Q: The target is the iron-sulfur cluster assembly protein CyaY from Alteromonadales: MALDHSQYHQLADAVLDHITATIDDADLDLDYEQAGNVLELECADDSQIIINKQEAMNQIWVATKFGGFHFSYEEGEWKDDRSGVELYGFLAEAITKQGGEVIRF
The starting design is an 83-residue minibinder: SSNLTPEGRRKFRREALDHVAEQVRLWRKIRKVFADSEEMFREFIREFRAAVRDFLRFMARKYGGDAEDAERYFRLYERLTPQ
Where do they meet?

A: Two binder helices lie across the target's sheet. Helix 1 covers target V38, E40, Q48 and I50, while helix 2 crosses target W61 and reaches E55 and A56 in a target helix. The structures and binding effects are all predictions and may be mistaken.

Q: What does the substitution L26->W do in the first round?

A: It scores below the starting baseline. On helix 1, leucine rests against target V38 and N52. Tryptophan trades V38 for I50, and helix 2 gains contacts, so the large ring may be shifting the fit unfavorably.

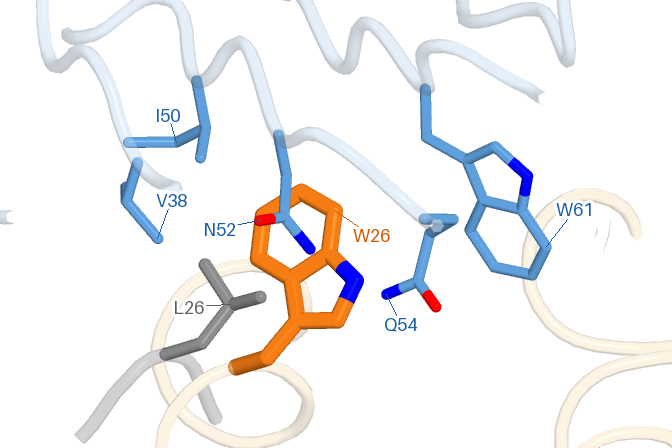
L26->W, with the old side chain gray, the new one orange, and target V38, I50, N52, Q54 and W61 blue. These views use one predicted model apiece and draw its polar contacts as dashes; a bond that most other predictions lack is treated as absent in the text.

Q: And K32->N?

A: Predicted binding is about the same. Either side chain on helix 1 only grazes target Q48, so there seems little to lose. Binder K32 stays.

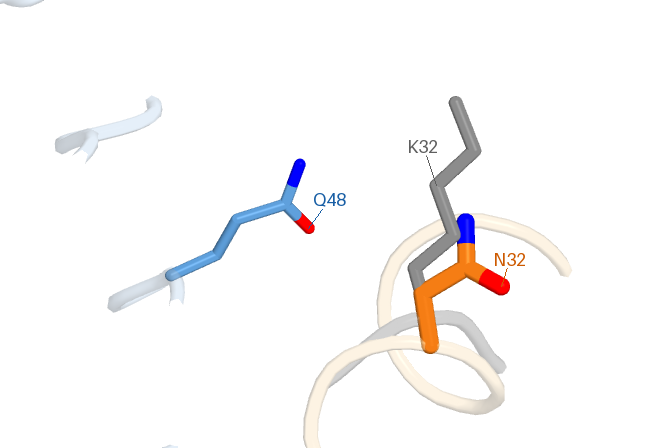
K32->N beside target Q48.

Q: What about V33->Y + M40->H?

A: The pair underperforms badly in silico. Binder V33 on helix 1 nestles among target Q48, I50, A63 and T64, while M40 on helix 2 skims target K65, F66 and G67. The variant cannot be placed reliably. Tyrosine may be too large for valine's niche, though this round cannot separate the two substitutions.

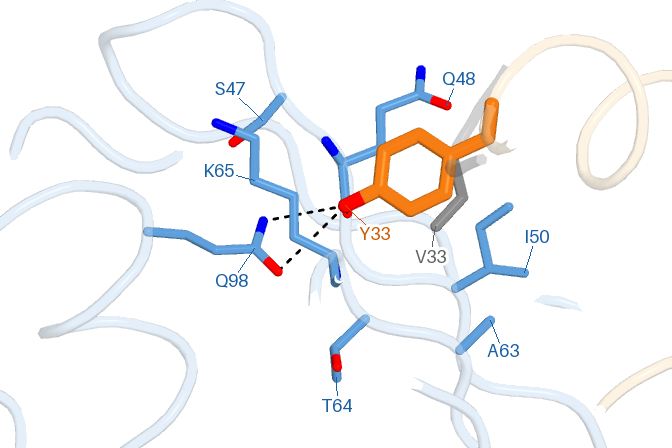
V33->Y with target residues including Q48, I50, A63 and T64.

Q: How does M40->G + F48->Y fare?

A: It is expected to hurt. On helix 2, glycine gives up methionine's faint loop contacts. Tyrosine keeps target W61, but leaves Q54 and hydrogen-bonds to N52. Glycine could loosen the helix, or the hydroxyl could be costly to bury.

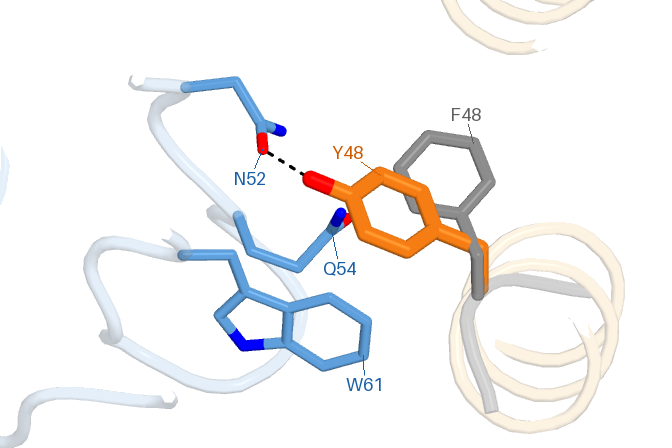
F48->Y near target N52, Q54 and W61.

Q: What happens with A51->T?

A: It scores level with the baseline and is not kept. Alanine on helix 2 touches target W61, and the larger threonine also reaches M57, with no evident benefit.

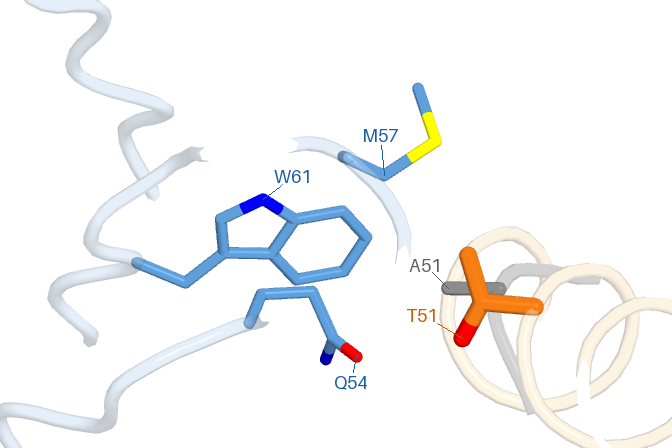
A51->T with target Q54, M57 and W61.

Q: And K32->Y?

A: Little change is expected. Where lysine brushes target Q48, tyrosine lies against it and hydrogen-bonds to the target's D46 backbone. Such a bond at the rim may merely replace one with water. The start remains the baseline.

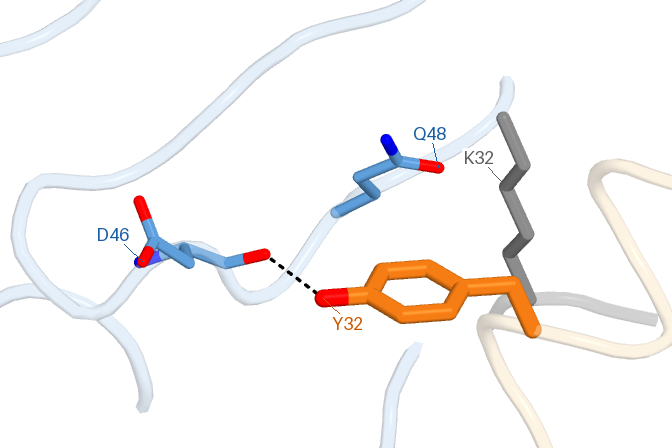
K32->Y beside target D46 and Q48.

Q: What does D54->L + F55->Q do?

A: Predicted binding is stronger, and this becomes the baseline. On helix 2, aspartate has no lasting partner, whereas leucine meets target A56 and M57. Phenylalanine lies against target E55 and A56; glutamine keeps the A56 contact and hydrogen-bonds to E55 and the A56 backbone. Binder M40 also settles against target F66. The pair plausibly matches nonpolar and polar groups better, but neither substitution can be credited alone.

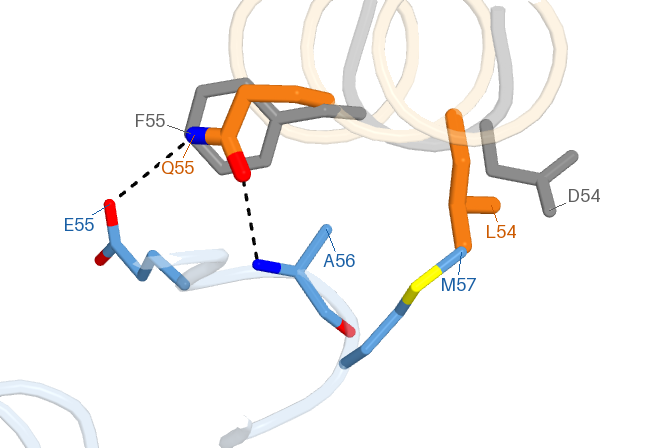
D54->L + F55->Q with target E55, A56 and M57.

Q: What about V33->K on that baseline?

A: It scores far below, and the model finds no dependable placement. Valine's niche by target I50 and A63 probably cannot take a long side chain or bury its charge.

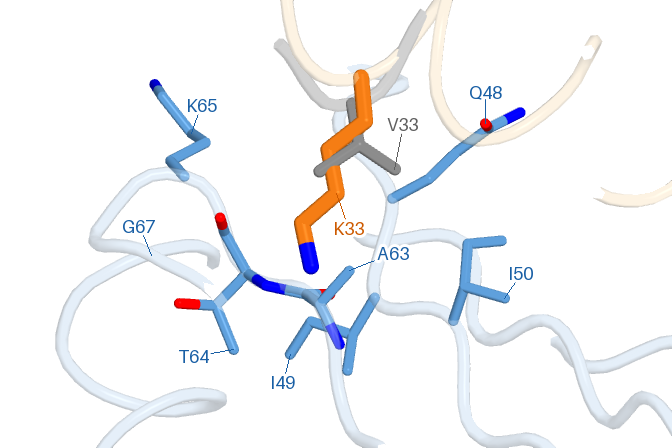
V33->K laid onto the earlier design's pose, with target residues including Q48, I50, A63 and T64.

Q: And P82->R in the binder?

A: The prediction hardly moves, so proline stays. Neither residue in this terminal loop holds a contact with the target.

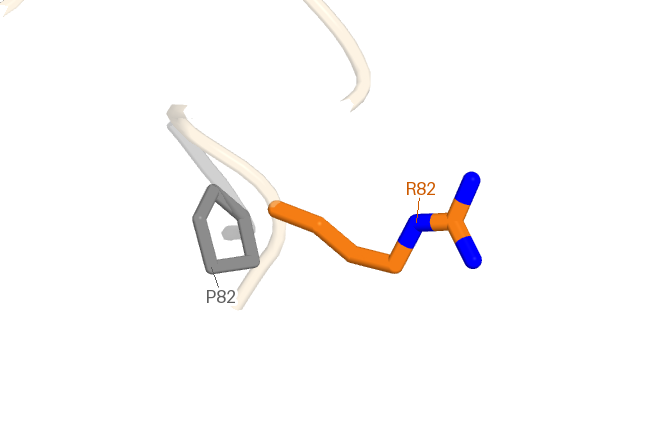
P82->R, with no target residue close enough to draw.

Q: How does V33->L + Q55->Y compare?

A: Predicted binding is much weaker. Leucine keeps target Q48, A63 and T64 but loses I50. Tyrosine still hydrogen-bonds to target E55, but not to the A56 backbone. Nearby, binder K29 loses target I50, and binder F34 moves from target A63 and G67 to K65. That suggests leucine displaces helix 1, although tyrosine may share the blame.

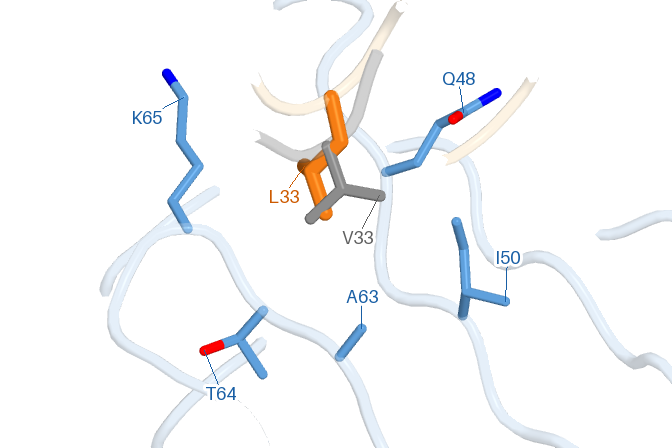
V33->L among target Q48, I50, A63, T64 and K65.

Q: What comes of W27->H?

A: It outperforms the baseline in silico and is carried forward. Neither residue at this helix 1 position steadily touches the target. Elsewhere, binder E47 gains packing against target H70, while binder E22 loses its hydrogen bonds to target N37. These contacts do not explain the gain.

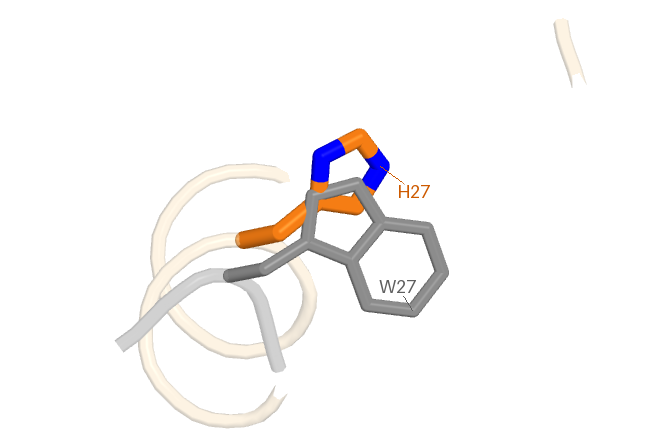
W27->H, with no target residue near enough to show.

Q: And Q55->L?

A: It scores about even, so glutamine stays. Leucine leans on target E55 but gives up the hydrogen bonds and the A56 contact, suggesting that those bonds are dispensable.

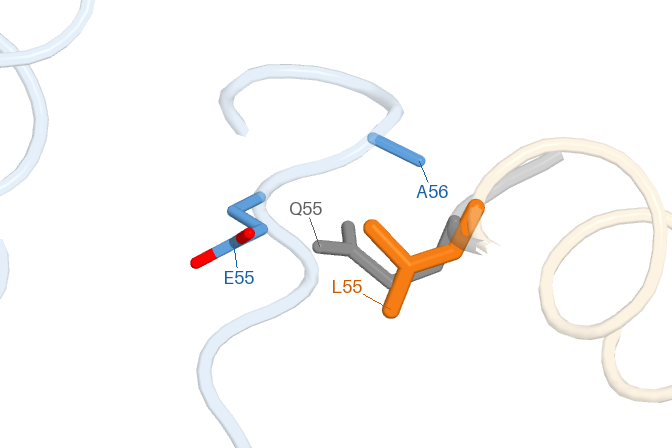
Q55->L beside target E55 and A56.

Q: What does D36->A do?

A: It is expected to make little difference and is set aside. This loop aspartate only brushes target K65, and alanine loses that marginal contact.

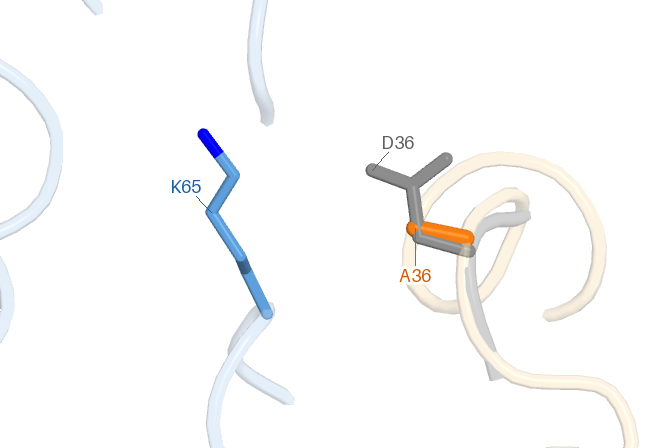
D36->A near target K65.

Q: How about K32->L?

A: Predicted binding holds steady, and lysine is retained. Leucine lacks even the faint contact with target Q48. Like asparagine and tyrosine, it points to a tolerant position.

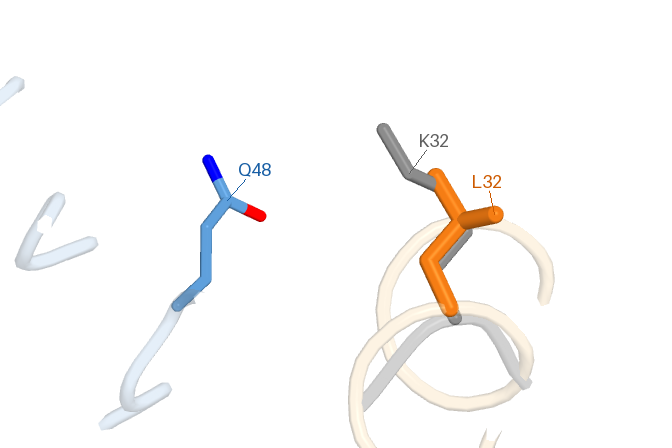
K32->L with target Q48.

Q: And F48->L?

A: It scores above the baseline and is adopted. Both side chains sit against target W61. Binder E22 regains its hydrogen bonds to target N37, while binder L54 loses target M57. A smaller nonpolar residue may let the helices settle better on the sheet.

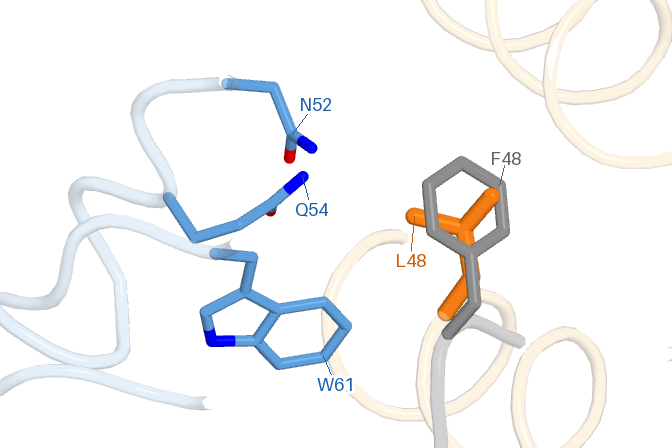
F48->L near target N52, Q54 and W61.

Q: What happens with K29->Q?

A: The two designs perform alike in silico, and lysine stays. On helix 1, it forms a salt bridge with target E40 and touches V38 and I50. Glutamine hydrogen-bonds to E40 and keeps I50, so a neutral donor appears sufficient.

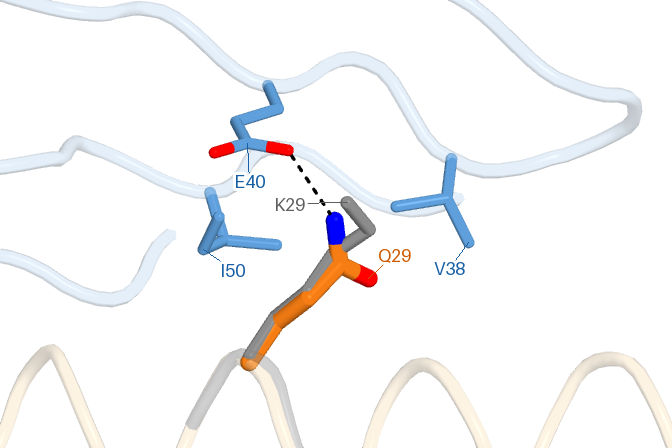
K29->Q with target V38, E40 and I50.

Q: And M40->H alone?

A: It roughly ties with the baseline and is not kept. Methionine contacts target F66, and histidine adds G67. Although the background differs, this points to tyrosine as the likely trouble in V33->Y + M40->H.

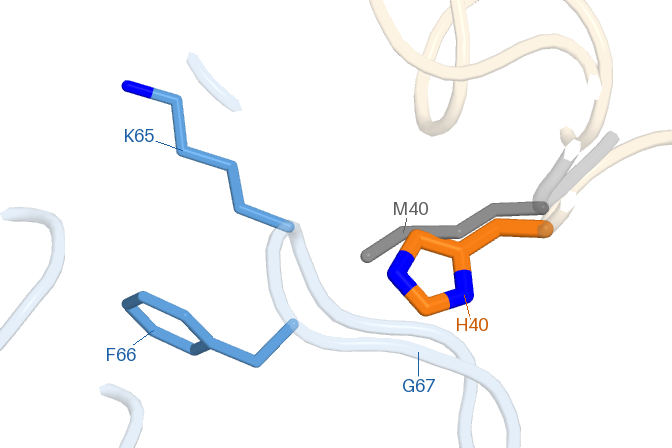
M40->H beside target K65, F66 and G67.

Q: Which design ranks highest overall?

A: The one carrying W27->H + F48->L + D54->L + F55->Q, whose predicted binding is far stronger than the start's, with a confidently modelled interface: SSNLTPEGRRKFRREALDHVAEQVRLHRKIRKVFADSEEMFREFIRELRAAVRLQLRFMARKYGGDAEDAERYFRLYERLTPQ

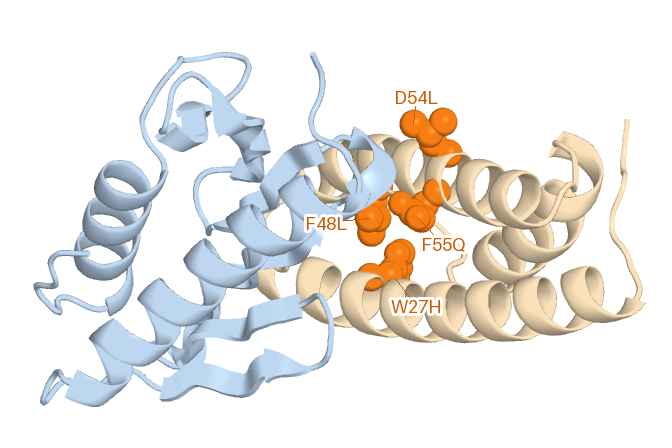
The final complex, with the target pale blue, the binder pale orange and side chains that differ from the start as orange spheres.

Q: So what does this target want from a binder?

A: The predictions favor a closely fitted nonpolar face against the sheet. On helix 1, binder L26, I30, V33 and F34 cover target V38, I50 and A63. Compact valine looks especially important at 33, since every variant replacing it scores far lower. On helix 2, binder F44, L48 and A51 surround target W61, with leucine preferred over phenylalanine at 48.

Polar partners line the edges: binder E22 meets target N37, a hydrogen-bond donor at binder 29 meets target E40, and binder E43 and E47 pair with target R82. Of these, only position 29 is varied here. Near target A56, the predictions favor binder L54 together with glutamine or leucine at 55. They also favor histidine at binder 27, for unclear reasons, and are indifferent to the substitutions tried at 32, 36 and 82.

They argue against larger or charged residues at binder 33, tryptophan at 26, and glycine at 40 combined with tyrosine at 48. An extra contact alone is no reason to expect stronger binding.